# Mutating a nanobody against a Hyalangium thioredoxin family protein

The target is a thioredoxin family protein from Hyalangium: MSGKPQEVNGEALARAVASSPVPVLVDLWAPWCAPCRAATPVVEAVGKAQAGRLLVLKLNTDEHPQAASALGVRGIPTFVVYAQGREVARRSGLMPRAEMERWVMEAQGGSAGMRT

The starting nanobody, numbered sequentially along its chain: QVQLVESGGGLVQAGGSLRLSCAASGYTSSIQYVGWFRQAPGKEREGVAAMIIGLGTTLYADSVKGRFTISRDKGKNTVYLQMDSLKPEDTATYYCAAYVDSSESVLELQWGQGTQVTVSS

The two are predicted to dock like this:
Amino acid sequence: MSGKPQEVNGEALARAVASSPVPVLVDLWAPWCAPCRAATPVVEAVGKAQAGRLLVLKLNTDEHPQAASALGVRGIPTFVVYAQGREVARRSGLMPRAEMERWVMEAQGGSAGMRT
Amino acid sequence: QVQLVESGGGLVQAGGSLRLSCAASGYTSSIQYVGWFRQAPGKEREGVAAMIIGLGTTLYADSVKGRFTISRDKGKNTVYLQMDSLKPEDTATYYCAAYVDSSESVLELQWGQGTQVTVSS
């Protein structure tokens, strides 16, 4: 697995979330959105760093407004982490790579339960 | 800081027409996207039509293509939805929404209060 972000519609997103054996990072974006475009290399770098351990998806909110509405998108870019079929973290806005890597790792660890 | 106010809703017979208006105020130069959404009772809110301001691109849901037209009056900061050949299934609350620039590296979606459209047979 390359860890490359894959473009999906709402149905493909739902299927991936339900069946993925690894956590799913979803980038909710639009092509005309400048901070969304700036986030692309960040999301790519995170996916590459966790290739085989993280599935990375992109959903174009212009092309799939019903899916975006159903997901409760209130800003773009918005990033959502799913683990074991459920949403475990959500965050809006461009962030530096190190911050996103930490956030995604924390979401995975936090969603795996309390390890105390 | 953008406020959106919808108007032009009402009761109309099937086959009729209505024009909805979305008047924007505040920092309107920050608006990058204006869209119309609708929600019928018991159903999910769905996108109907949208305009990408910088590109002039328009987008339509398949269910309204050829019947609805989104347009803009830049001088009045107003976006319109012309709805022709209305059907009872077009009955819904219609909402205007806009993505606006933010200094926080995110475009935030701002919503109007909605306007009711009822299409009788």
């Amino acid at each position: 697995m390359s860890g490359k972000p894959q473009e999906v519609n709402g149905e493909a997103l739902a299927r991936a979330v339900a069946s993925s054996p690894v956590p799913v990072l979803v980038d909710l974006w639009a092509p005309w959105c400048a901070p969304c475009r700036a986030a692309t290399p960040v999301v790519e770098a995170v996916g590459k760093a966790q290739a085989g351990r993280l599935l990375v998806l992109k959903l174009n909110t212009d092309e799939h407004p019903q899916a975006a509405s159903a997901l409760g998108v209130r800003g773009i870019p918005t990033f959502v982490v799913y683990a074991q079929g459920r949403e475990v973290a959500r965050r809006s806005g461009l962030m530096p790579r190190a911050e996103m890597e930490r956030w995604v790792m924390e979401a995975q660890g936090g969603s795996a339960g309390m390890r105390t | 800081q953008v406020q959106l106010v919808e108007s032009g809703g009402g009761l109309v017979q099937a086959g009729g027409s209505l024009r909805l208006s979305c008047a924007a105020s505040g920092y309107t130069s920050s608006i990058q996207y204006v869209g119309w959404f609708r929600q019928a009772p018991g159903k999910e809110r769905e996108g109907v039509a949208a305009m990408i301001i910088g590109l002039g691109t328009t987008l339509y849901a398949d269910s309204v293509k050829g019947r609805f037209t989104i347009s803009r009056d830049k001088g009045k900061n107003t976006v319109y939805l012309q709805m022709d050949s209305l059907k009872p299934e077009d009955t819904a609350t219609y909402y205007c929404a806009a993505y606006v620039d933010s200094s926080e590296s995110v475009l935030e979606l701002q919503w109007g209060q909605g306007t009711q459209v009822t299409v009788s047979s």

All structures and outcomes here come from computational prediction, not from measurement.

## S105M and L107Y

In the binder's CDR3 loop, S105 and L107 form backbone hydrogen bonds with target L94 and I76, respectively, and L107 rests against target W32 and C33. What happens when both grow, to methionine and tyrosine?

The variant ranks far lower than the starting design, which remains the reference. The prediction finds no reliable placement for it, so contacts cannot show which mutation is responsible.

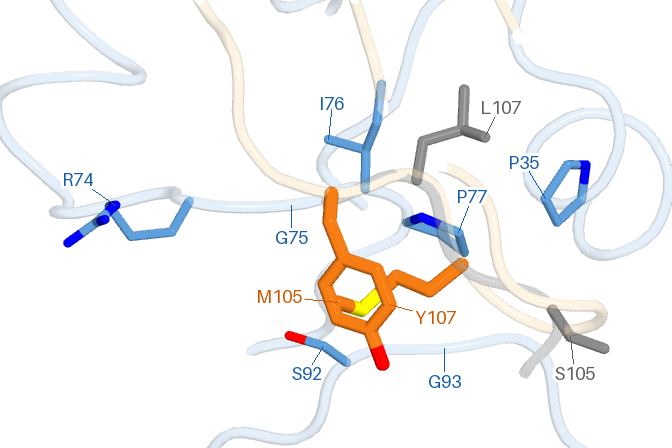
S105M and L107Y near target P35, I76 and G93, with old side chains in gray, new ones in orange and target residues in blue. These views use one predicted model apiece and draw its polar contacts as dashes; the text follows the consensus of the predictions, so the two can differ.

## Y99N and L109F

Binder Y99 touches target W32, G75 and I76, while L109 lies against target R74 and bonds to its backbone. How does the design fare with asparagine at 99 and phenylalanine at 109?

It comes out far behind in the prediction, with no dependable binding geometry, and is dropped. A small polar residue may cover W32 and I76 poorly, though the new ring at 109 could also interfere.

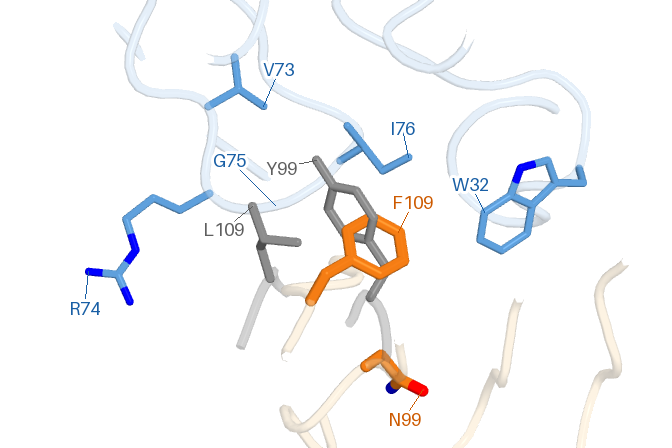
Y99N and L109F beside target W32, R74 and I76.

## Y33R and D101R

Binder Y33, in CDR1, leans on target W32, and D101 has no consistent partner. What does arginine at both positions do?

The modelled interaction gets stronger, making this the reference. R33 still meets W32 and adds a salt bridge to target D62. That charge pair is the likeliest cause, since R101 makes no steady contact, but neither mutation is tested alone. Elsewhere, binder S105 gains target G93, V106 trades target G75 for S92, and binder Q32 eases away from W32.

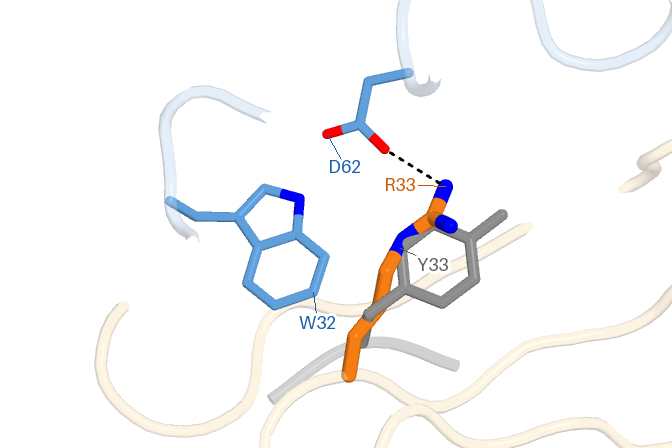
Y33R with target W32 and D62.

## E104L and L109V

Binder E104 only grazes target P35, and L109 sits against target R74. How do leucine at 104 and a shorter valine at 109 compare?

This variant is predicted to bind more weakly and is set aside. Both positions keep their contacts, while binder Y99 loses target G75. Valine, branched close to the backbone, might nudge the loop, but the contacts give no clear explanation.

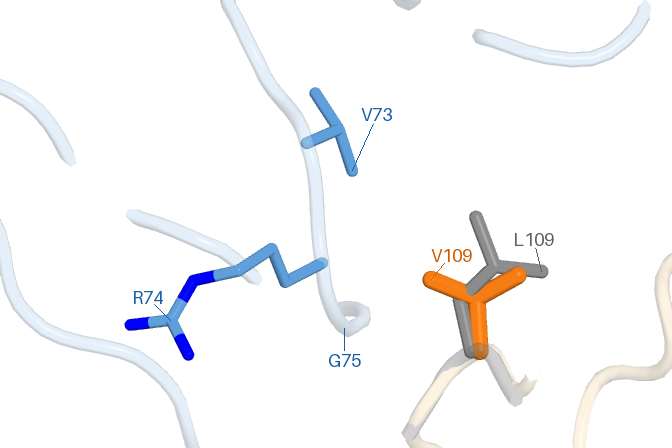
L109V beside target V73, R74 and G75.

## Y99W, L107S and L109Q

Binder Y99 and L107 both touch target W32, and L109 lies along target R74. What if 99 becomes tryptophan and both leucines turn polar?

The calculation strongly disfavors the combination, and the reference stands. S107 and Q109 keep their backbone bonds but lose their packing, and W99 reaches only W32. Backbone pairing alone seems insufficient without nonpolar contact around it.

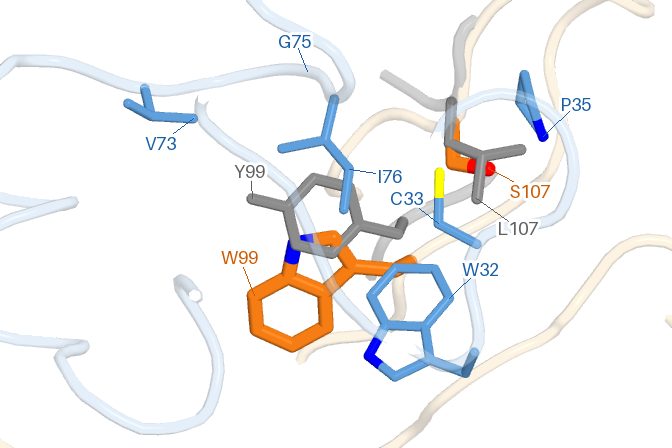
Y99W and L107S near target W32, C33 and I76.

## Q32G and L107F

Binder Q32 now just brushes target W32, while L107 contacts W32 and C33. What follows from glycine at 32 and phenylalanine at 107?

The variant comes out ahead in the prediction, and both mutations carry forward. F107 preserves the leucine's contacts and the backbone bond to target I76, and also reaches target P35. Its ring probably covers this nonpolar patch more fully, although G32, still at the margin, may contribute.

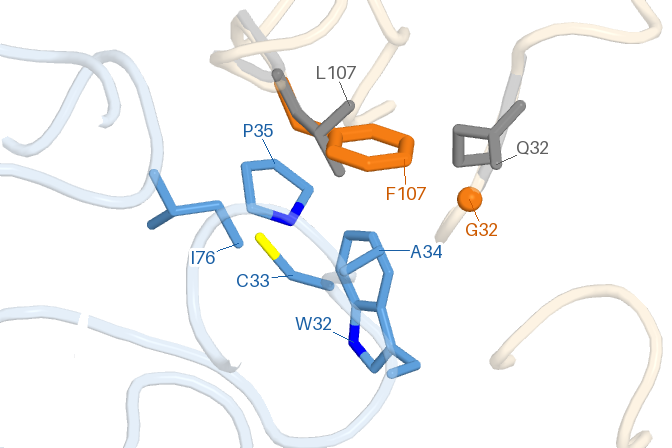
Q32G and L107F with target W32, C33, P35 and I76.

## G32A, R33T and L59G

Binder G32 skims target W32, R33 pairs with target D62, and L59 in CDR2 touches the same aspartate. Where do alanine, threonine and glycine at these positions leave the design?

It ranks far lower, so none is kept. A32 and T33 both contact W32, but the salt bridge and the contact from 59 are gone. Losing both links to D62 plausibly outweighs the added touch on W32.

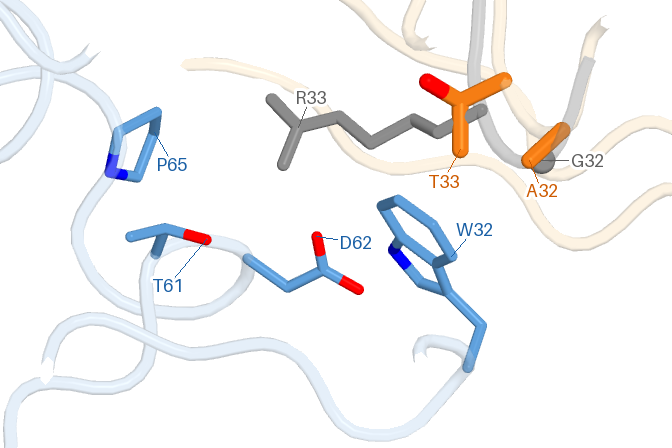
G32A and R33T near target W32 and D62.

## Y99F and S105W

Binder Y99 spans target W32, G75 and I76, and S105 lies against target G93 and L94. Does it matter if 99 loses its hydroxyl and 105 becomes tryptophan?

Predicted binding is about the same, and the reference is unchanged. Both residues retain their contacts. The hydroxyl appears dispensable, and 105 may work mainly through its backbone.

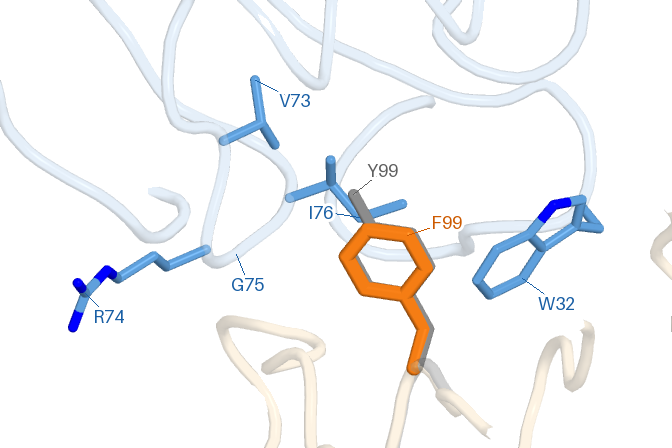
Y99F beside target W32, G75 and I76.

## R101V and F107Y

Binder R101 lightly brushes target P35, and F107 covers target W32, C33 and P35. What comes of valine at 101 and a hydroxyl on the ring at 107?

The modelled interaction gets weaker, and the variant is dropped. Y107 has the same partners as phenylalanine, while V101 has no steady one. Burying a hydroxyl may be costly here, consistent with the earlier Y107 variant, but neither case isolates it.

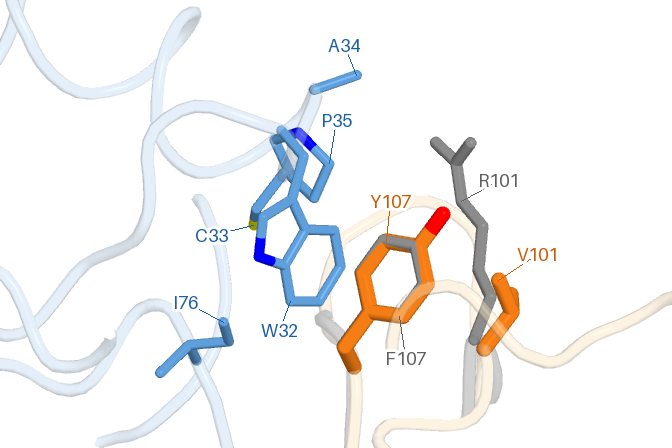
R101V and F107Y near target W32, C33 and P35.

## V34I, E104P and V106I

Binder V34 has no regular target contact, E104 grazes target P35, and V106 touches target G93. How does the design respond when both valines become isoleucine and 104 becomes proline?

It is predicted to bind more tightly and becomes the reference. I106 reaches target S92 as well as G93, while I34 stays off the target and P104 remains peripheral. The longer side chain may improve packing, and proline may stiffen CDR3, but their effects cannot be separated.

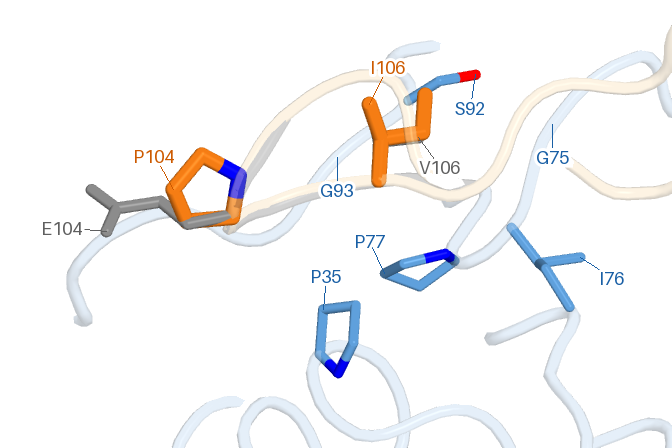
E104P and V106I with target P35, S92 and G93.

## S105M and F107V

Binder S105 meets target G93 and L94, and F107 sits on target W32, C33 and P35. What about methionine at 105 with valine at 107?

The pair falls behind in the prediction and is not kept. V107 has the same partners, but M105 loses G93 and binder Y99 loses target G75. Valine probably fills the space less completely than the ring.

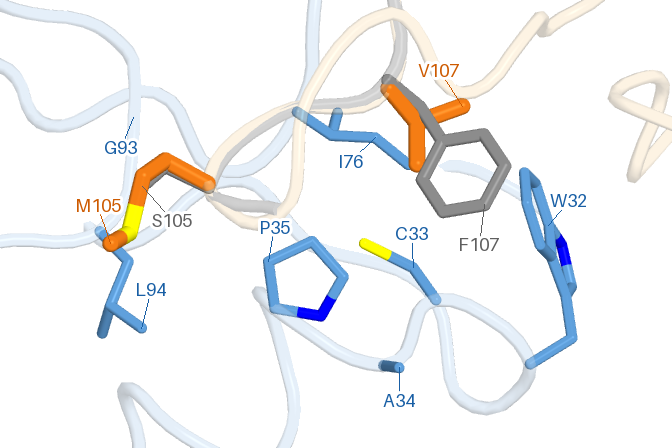
S105M and F107V near target W32, P35, G93 and L94.

## G32F, L59F and R101Y

Binder G32 is at the edge of target W32, L59 touches target D62, and R101 skims target A34 and P35. What if all three become aromatic?

The variant ranks far below the reference and is discarded. The prediction cannot place it with confidence. Crowding is possible, but there are no reliable contacts to confirm it.

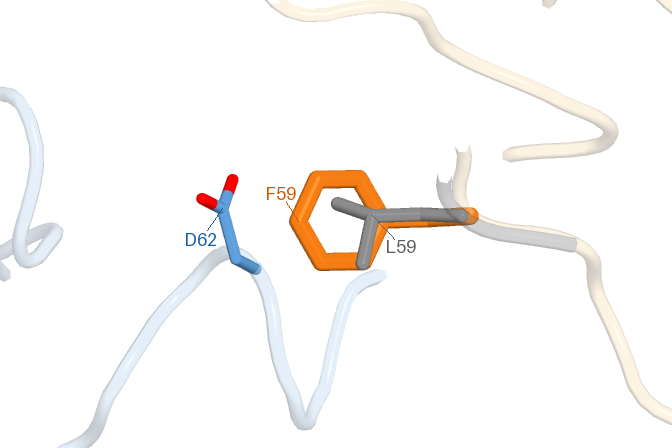
L59F beside target D62.

## I106D and F107L

Binder I106 rests on target S92 and G93, and F107 on target W32, C33 and P35. How does aspartate at 106 fare alongside a return to leucine at 107?

Predicted binding is much weaker, so the reference holds. D106 hydrogen bonds to S92 and still touches G93, L107 keeps the ring's partners, and binder L109 loses its packing against target R74. The new bond may not repay the cost of stripping water from a charge, and the smaller leucine may add to the loss.

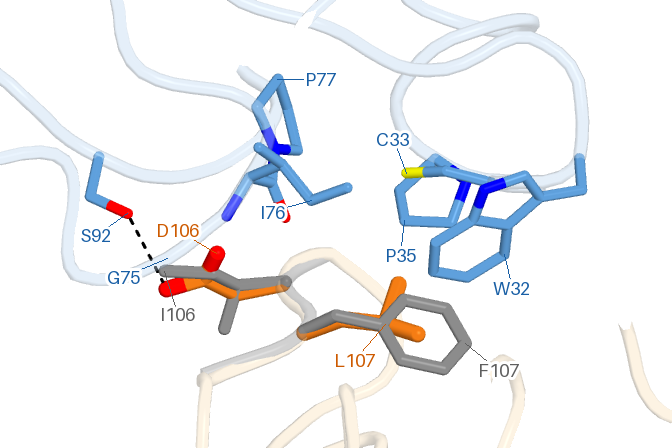
I106D and F107L near target W32, P35, I76 and S92.

## L59P, I106K and L109Q

Binder L59 touches target D62, I106 meets target S92 and G93, and L109 lies along target R74. What do proline, lysine and glutamine do in their places?

The calculation disfavors them, and none carries forward. P59 loses D62, while K106 and Q109 keep their contacts and binder R101 settles against target P35. The lost contact or the added polarity could account for the decline.

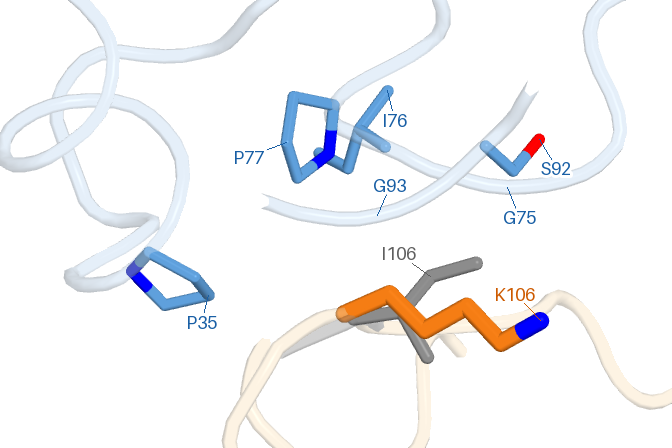
I106K beside target S92 and G93.

## L55S and Y99L

Binder L55, in CDR2, has no steady partner, while Y99 contacts target W32, G75 and I76. What results from serine at 55 and leucine at 99?

This variant ranks higher and becomes the reference. L99 keeps W32 and I76 but gives up G75, and S55 stays off the target, so the contacts do not explain the gain. Position 99 evidently does not need a ring.

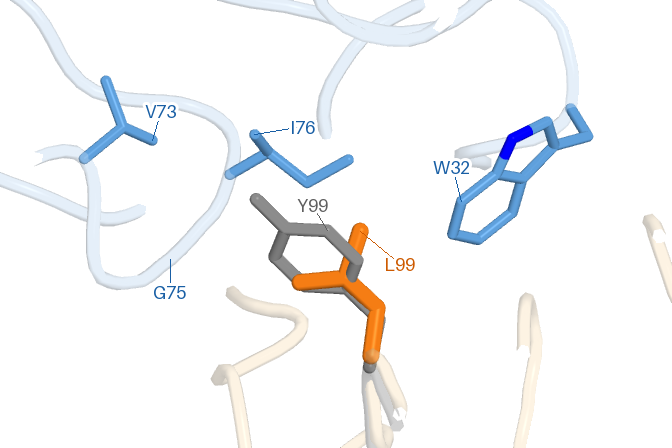
Y99L with target W32, G75 and I76.

## R33S and P104I

Binder R33 lies on target W32 and pairs with target D62, while P104 grazes target P35. How do serine at 33 and isoleucine at 104 compare?

The modelled interaction weakens, and the reference stays. S33 touches W32 and hydrogen bonds to its backbone, but the salt bridge disappears and I104 has no steady contact. The nanobody shifts, bringing its F37 and A50 onto W32 while losing its hydrogen bonds to target S69 and L94. The salt bridge may help set the orientation, though removing the proline could also matter.

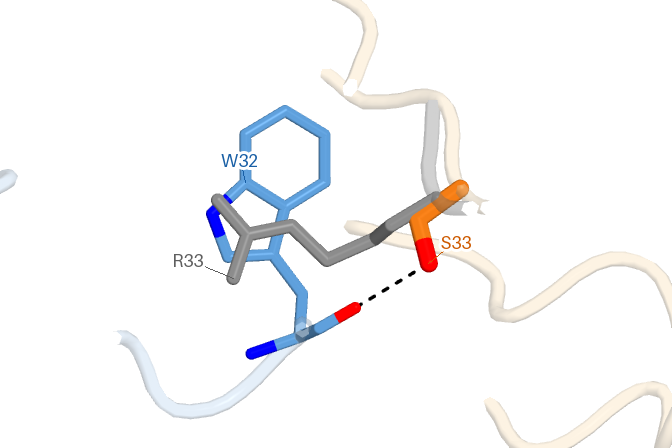
R33S near target W32, with the old binder superimposed on the new pose.

## The final design and what the target wants

The best design overall is the L55S and Y99L variant, which also carries Q32G, Y33R, V34I, D101R, E104P, V106I and L107F. It ranks far higher than the start, and its interface is predicted with confidence.

Its sequence is: QVQLVESGGGLVQAGGSLRLSCAASGYTSSIGRIGWFRQAPGKEREGVAAMIIGSGTTLYADSVKGRFTISRDKGKNTVYLQMDSLKPEDTATYYCAALVRSSPSIFELQWGQGTQVTVSS

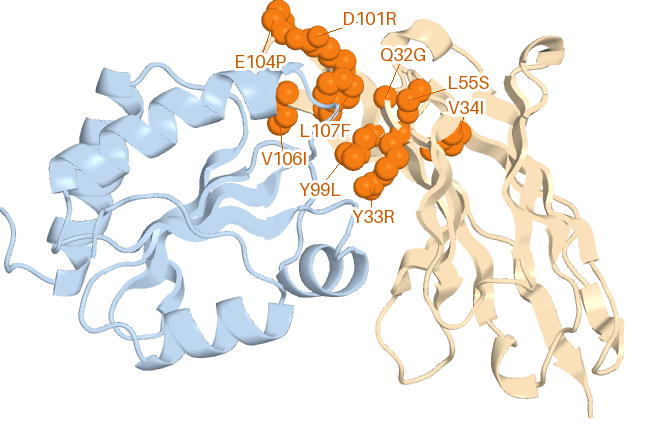
The final complex, with the target in pale blue, the binder in pale orange and side chains that differ from the start as orange spheres.

The predictions favor a binder that surrounds target W32, here with R33, I52, L99 and F107. Among the residues tried, they prefer phenylalanine at 107, which also covers target C33 and P35, and a nonpolar side chain such as leucine at 99. Target D62 is best served by arginine at 33, with L59 alongside.

Binder 105, 107 and 109 pair their backbones with target L94, I76 and R74, and the favored designs support this with nonpolar I106 and L109. Framework residues R45 and E46 meet target S69 and Q66, but are never varied.

The calculation disfavors variants that give up the D62 contacts, put polar or small residues at 107, place a charge at 106, replace L109, or add rings at 32, 59 and 101 together. Because every variant combines mutations, each single-position preference remains an inference.